# Reading a minibinder's interface with HypA

The binder covers an exposed β-strand near the C-terminus of the hydrogenase maturation factor HypA from Synechococcus sp., along with one side of a neighbouring helix. All structures here are computed, and every statement about binding comes from a prediction of the interface rather than a measurement.

Target sequence: MHELSLATALVETALWQAVQAEAQQIVSLKLRLGTWAGVDAEALRFAFSLVQQDTIAASAQLVIESVPAQFRCQTCGQQTPPPLLAACSHCGSDRWQLQQGRELQLQSMEVV

Starting binder: DETYERRGSTVTIIRDPDTGWATVLVVKPLRLPSGFLKIYILKATDPDPEGTAEELIDEIEAEVAADQ

Computed backbone of the complex, before any changes:
Amino acid sequence: MHELSLATALVETALWQAVQAEAQQIVSLKLRLGTWAGVDAEALRFAFSLVQQDTIAASAQLVIESVPAQFRCQTCGQQTPPPLLAACSHCGSDRWQLQQGRELQLQSMEVV
Amino acid sequence: DETYERRGSTVTIIRDPDTGWATVLVVKPLRLPSGFLKIYILKATDPDPEGTAEELIDEIEAEVAADQ
Repeated sequence: MHELSLATALVETALWQAVQAEAQQIVSLKLRLGTWAGVDAEALRFAFSLVQQDTIAASAQLVIESVPAQFRCQTCGQQTPPPLLAACSHCGSDRWQLQQGRELQLQSMEVV
Repeated sequence: DETYERRGSTVTIIRDPDTGWATVLVVKPLRLPSGFLKIYILKATDPDPEGTAEELIDEIEAEVAADQ
């Protein structure tokens, strides 16, 4: 996944919302980023630093909240952190469902 | 697209006529004591957009309370 394209989409969303609010400047952006989203946070920060230039977000701080992956066993429902194990320790099933950890979304922003 | 006000938030529902799924966008601006405007933005895609909107508003209210 290309972090520059992601940063562009995030900034476009933020600018659209800022325009709707008639804001003069974006001060900060809060992004939820899942640990299993396939996105390197440092690469995304660098891409954001390029994309924000010459916009009303040019001086905005990017705050990244990491969302840890969580899985649920599809057989018994037991939740676990990212599986180092192939099978559920409770019931022996190897069928897991990802409950969170693929997030890539703007959660909030502060504007003036 | 349909937009309405609900529980202090603006809800926008964009329906995909080919799939029947809808994108639900919930936006809540809040004036902070500092004078800054904080804009909460949540989005989800679901075949039941009205129920999803209520869940997203619940989440925004929880985040507002936690920020206080």

The fourth strand of this 68-residue binder pairs with the target strand: binder L37, I39 and I41 make backbone hydrogen bonds with target V111, M109 and Q107, respectively. Each mutant is built on the incumbent, the best design so far, and compared with it.

## The paired strand

Q: Binder K38 lies against target S108 and E110. What does K38R do?

A: Predicted affinity increases, and this mutant becomes the incumbent. R38 keeps both contacts and adds a salt bridge to E110, probably because its longer, forked side chain reaches the carboxylate more easily.

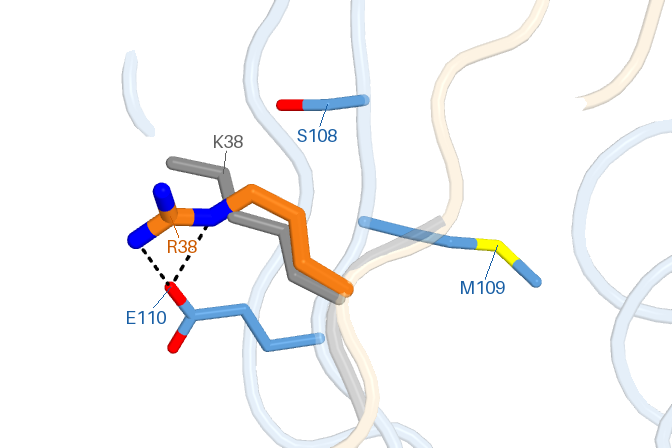
K38R beside target S108, M109 and E110, with the old side chain gray, the new one orange and target residues blue. Here and below, any dashes link polar atoms that lie close in one sampled model; the text goes by what most predictions agree on, which may be fewer bonds.

Q: Binder R38 touches target S108 and pairs with E110. How does R38S fare?

A: Predicted affinity decreases sharply, and no reliable bound arrangement emerges. Serine is short and uncharged, so it likely gives up both the packing and the salt bridge. R38 stays.

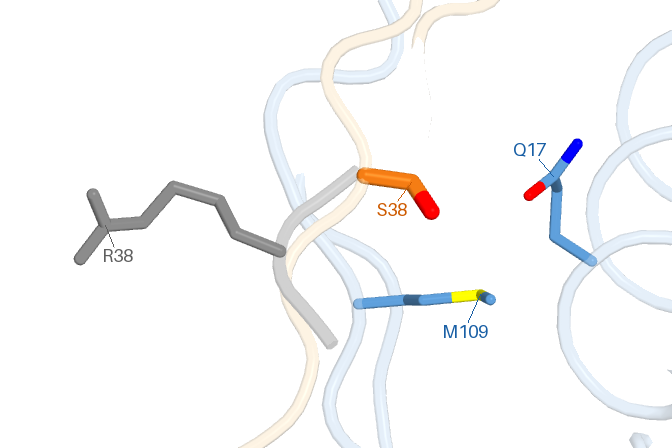
R38S, with the old binder overlaid on the new pose, showing target Q17 and M109.

Q: Farther along the strand, binder Y40 rests on target S108. What follows from Y40N?

A: Predicted affinity decreases, so tyrosine is retained. N40 only grazes target Q107 and S108, suggesting that a small amide cannot cover what the ring does. Binder I41 also shifts its packing from target Q17 to Q107, while binder V27 settles against Q17.

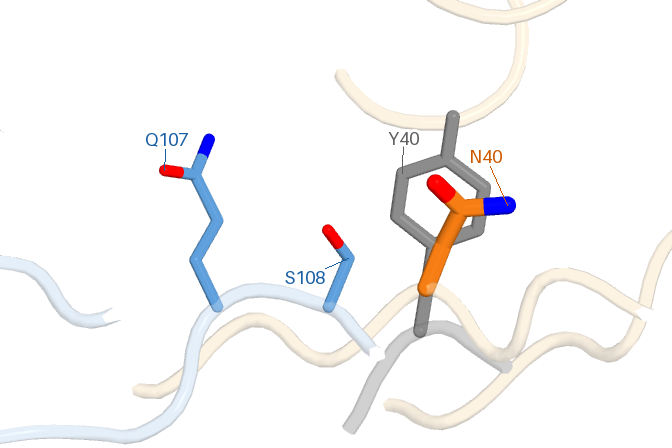
Y40N with target Q107 and S108.

Q: The side chain of binder I41 sits among target Q17, L106 and M109. What happens with I41Q?

A: There is a large decrease in predicted affinity, and the edit is dropped. The binder cannot be placed with confidence. A polar amide is probably a poor partner for the nonpolar L106 and M109.

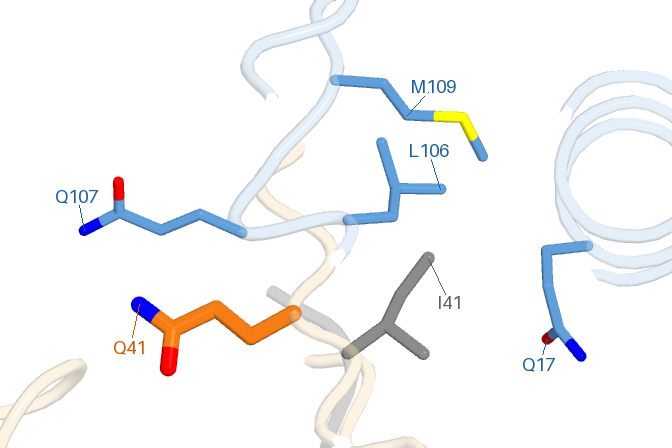
I41Q with target Q17, L106, Q107 and M109.

## The strand and its flanks

Q: Binder V27, on the third strand, only brushes Q17 on the target helix. Does V27A matter?

A: Predicted affinity is essentially unchanged, and the incumbent stands. A27 also just brushes Q17. Binder T12 and L25 gain contact with target W16, and L25 with Q17, while binder E63 loses its hydrogen bond to target Q107. These shifts may cancel.

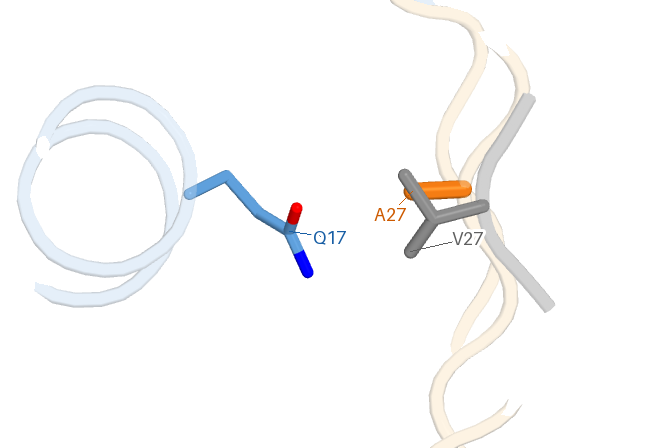
Binder V27A near target Q17.

Q: On the paired strand, binder F36 touches target V27 and V112, L37 touches V111, and I39 touches M109 and V111. What do F36Q, L37D and I39F do together?

A: Predicted affinity decreases steeply, leaving no trustworthy pose, and none is kept. A charge beside target V111, or a bulky ring beside M109, could be responsible, but the edits cannot be judged separately.

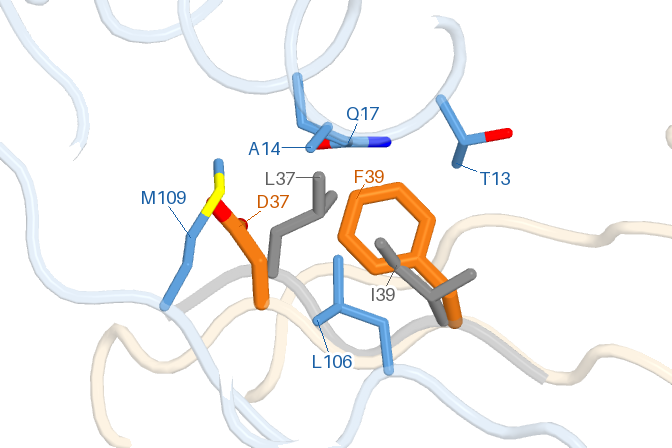
I39F and L37D, with the old binder overlaid on the new pose, showing target T13, A14, Q17, L106 and M109.

Q: Binder F36 leans on target V27 and V112. What is the effect of F36L?

A: The edit increases predicted affinity and is carried forward. L36 lies against target E110 instead, and binder E63 gains a salt bridge to target K30. The smaller nonpolar side chain may let the binder seat more comfortably.

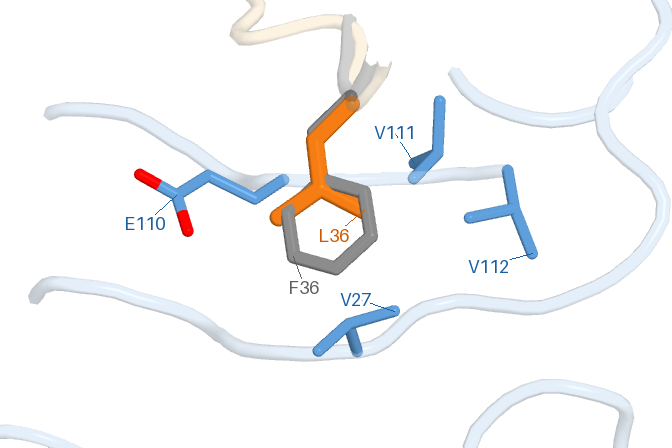
F36L with target V27, E110, V111 and V112.

Q: With L36 in place, binder V27 still skims target Q17. How does V27A do here?

A: Predicted affinity holds about level, so valine remains. Binder T12 and L25 again meet target W16, and L25 meets Q17. Those gains may be offset as binder I39 loses contact with target V111 and the salt bridge to target K30 disappears.

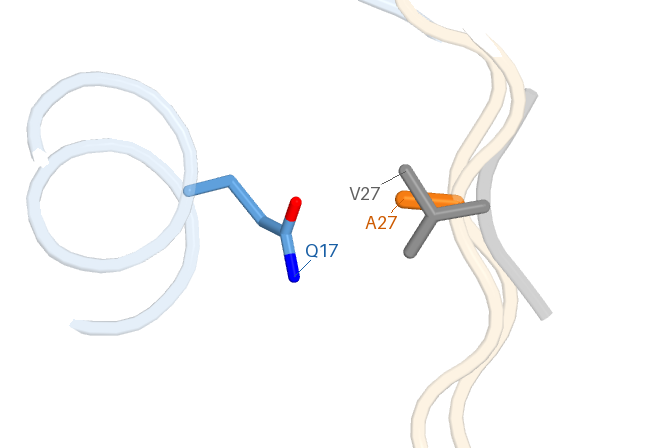
V27A in the L36 binder, with target Q17.

Q: Binder V27 skims target Q17 and L36 touches target E110, while E63, on the binder's helix, bonds with target K30 and Q107. What comes of V27L, L36Y and E63Q?

A: Together they decrease predicted affinity, and the incumbent holds. L27 reaches Q17, Y36 moves onto target V27 and V112, and Q63 keeps the Q107 hydrogen bond without the salt bridge. Binder I39, Y40 and I41 lose packing against target V111, S108 and Q17, respectively. A looser paired strand may explain the result, though no single edit can be blamed.

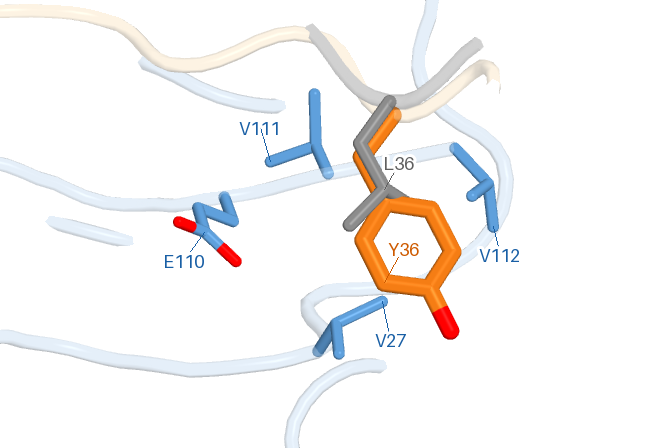
L36Y with target V27, E110, V111 and V112.

Q: Binder L25, on the third strand, and L42, on the fourth, make only glancing contact with target Q17 and Q105, respectively, while E63 engages target K30 and Q107. How do L25T, L42G and E63V fare?

A: Predicted affinity increases, and all three join the incumbent. T25 stays marginal, G42 has no persistent target contact, and V63 rests on Q107 without glutamate's hydrogen bond or salt bridge. Binder I41 also loses contact with Q17. The contacts do not explain the gain or show which edit supplies it.

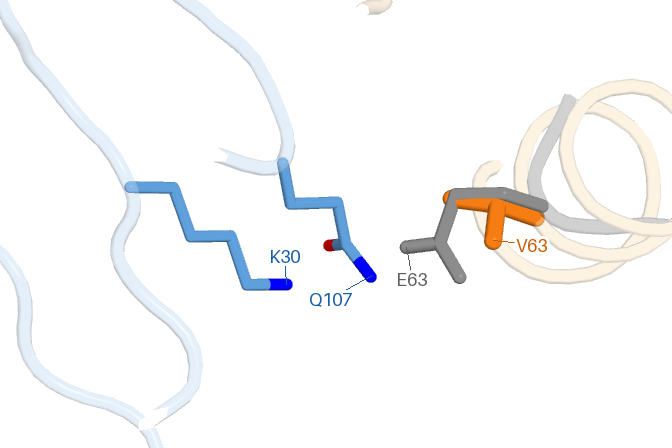
E63V with target K30 and Q107.

## Facing the target helix

Q: Binder I41 now nestles against target L106 and M109, with its backbone bonded to Q107. What does I41W do?

A: A decrease in predicted affinity leaves isoleucine in place. W41 keeps the backbone bond and L106 and reaches target T13 and Q17, but it leaves M109, and binder I39 loses target V111. The large ring seems to gain helix contacts at the expense of strand packing.

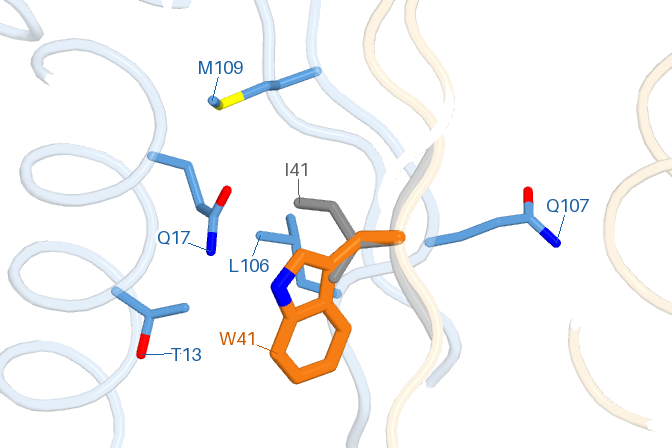
I41W with target T13, Q17, L106, Q107 and M109.

Q: Binder V27 remains at the fringe of target Q17, now with T25 nearby. What does V27A bring in this setting?

A: Predicted affinity increases slightly, and the edit is adopted. A27 itself still hardly meets Q17. Binder T12, R38 and I41 gain packing against target W16, S108 and Q17, respectively, while binder L36 loses a contact with target V112. The small benefit is probably indirect and dependent on the surrounding sequence, since the same edit is neutral in earlier incumbents.

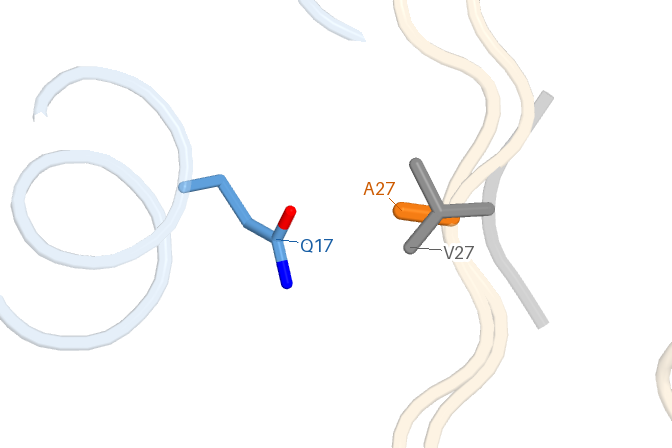
V27A in the T25 binder, with target Q17.

## Around target M109 and V111

Q: Binder T25 grazes target Q17, R38 contacts target S108 and E110, and I39 covers target M109 and V111. What results from T25E, R38H and I39S?

A: Predicted affinity decreases greatly, and the mutant is set aside with its pose uncertain. Histidine is shorter than arginine and mostly neutral, and serine offers little nonpolar surface, so two anchors may fail at once. Each edit's share is unknown.

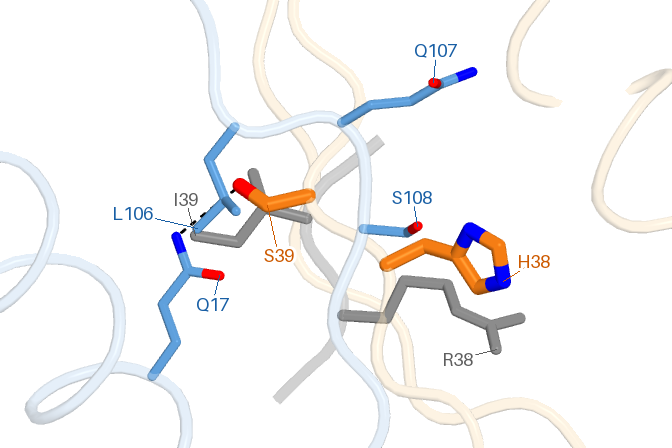
I39S and R38H, with the old binder overlaid on the new pose, showing target Q17, L106, Q107 and S108.

Q: Binder L32, on the third strand, touches target E110, while L37 and I39 meet target V111 and I39 also meets M109. What about L32Y, L37H and I39Y?

A: The combination brings a large decrease in predicted affinity and is discarded. No dependable complex is modelled. Rigid, more polar rings may fit poorly where aliphatic side chains sit, although this mutant isolates none of them.

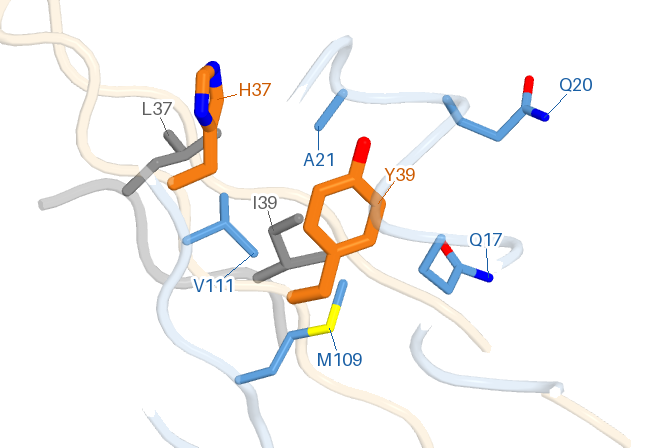
I39Y and L37H with target Q17, Q20, A21, M109 and V111.

Q: Binder I39 lies over target M109 and V111 and shares backbone hydrogen bonding with M109. What does I39N do alone?

A: Predicted affinity decreases sharply, so I39 stays. N39 keeps the backbone pairing and adds a hydrogen bond to target Q17, but loses its packing against both M109 and V111. The new polar bond apparently cannot replace that nonpolar contact.

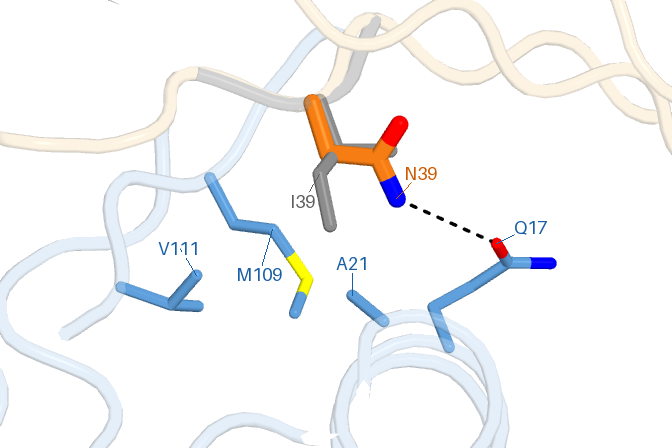
I39N with target Q17, A21, M109 and V111.

## The whole interface

The best design overall carries L25T, V27A, F36L, K38R, L42G and E63V, and its predicted affinity is far above that of the start.

Final binder: DETYERRGSTVTIIRDPDTGWATVTVAKPLRLPSGLLRIYIGKATDPDPEGTAEELIDEIEAVVAADQ

Its confidently modelled interface preserves the strand pairing. At the margins, binder T12 touches target W16, binder K43 hydrogen-bonds to target T13, and binder V63 rests on target Q107.

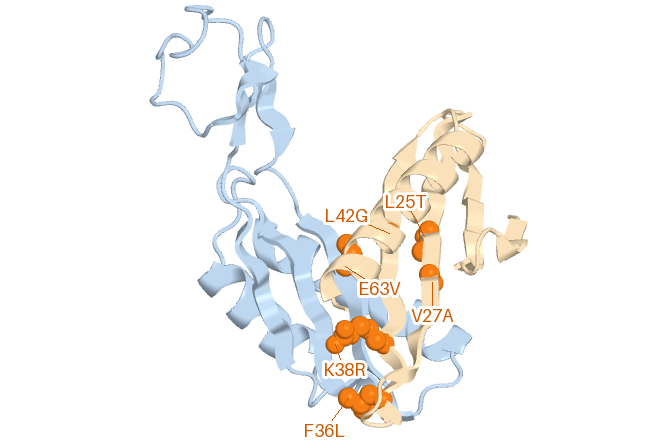
The final complex, with the target pale blue, the binder pale orange and side chains that differ from the start shown as orange spheres.

The predictions favor a binder strand that pairs with target Q107, M109 and V111 and covers the adjoining nonpolar surface with aliphatic side chains. Isoleucine suits binder positions 39 and 41: a polar amide at either is very costly, and tryptophan at 41 is also unfavorable. Leucine appears to suit position 37, though it is only ever changed alongside other residues.

On the strand's other face, the predictions favor arginine at binder position 38 to pair with target E110, tyrosine over asparagine at 40, and leucine over phenylalanine at 36. Smaller residues are accommodated at binder positions 25, 27, 42 and 63, and the salt bridge to target K30 appears dispensable. Above all, they argue against a short, neutral side chain at 38 and against trading nonpolar packing at 39 or 41 for polar groups.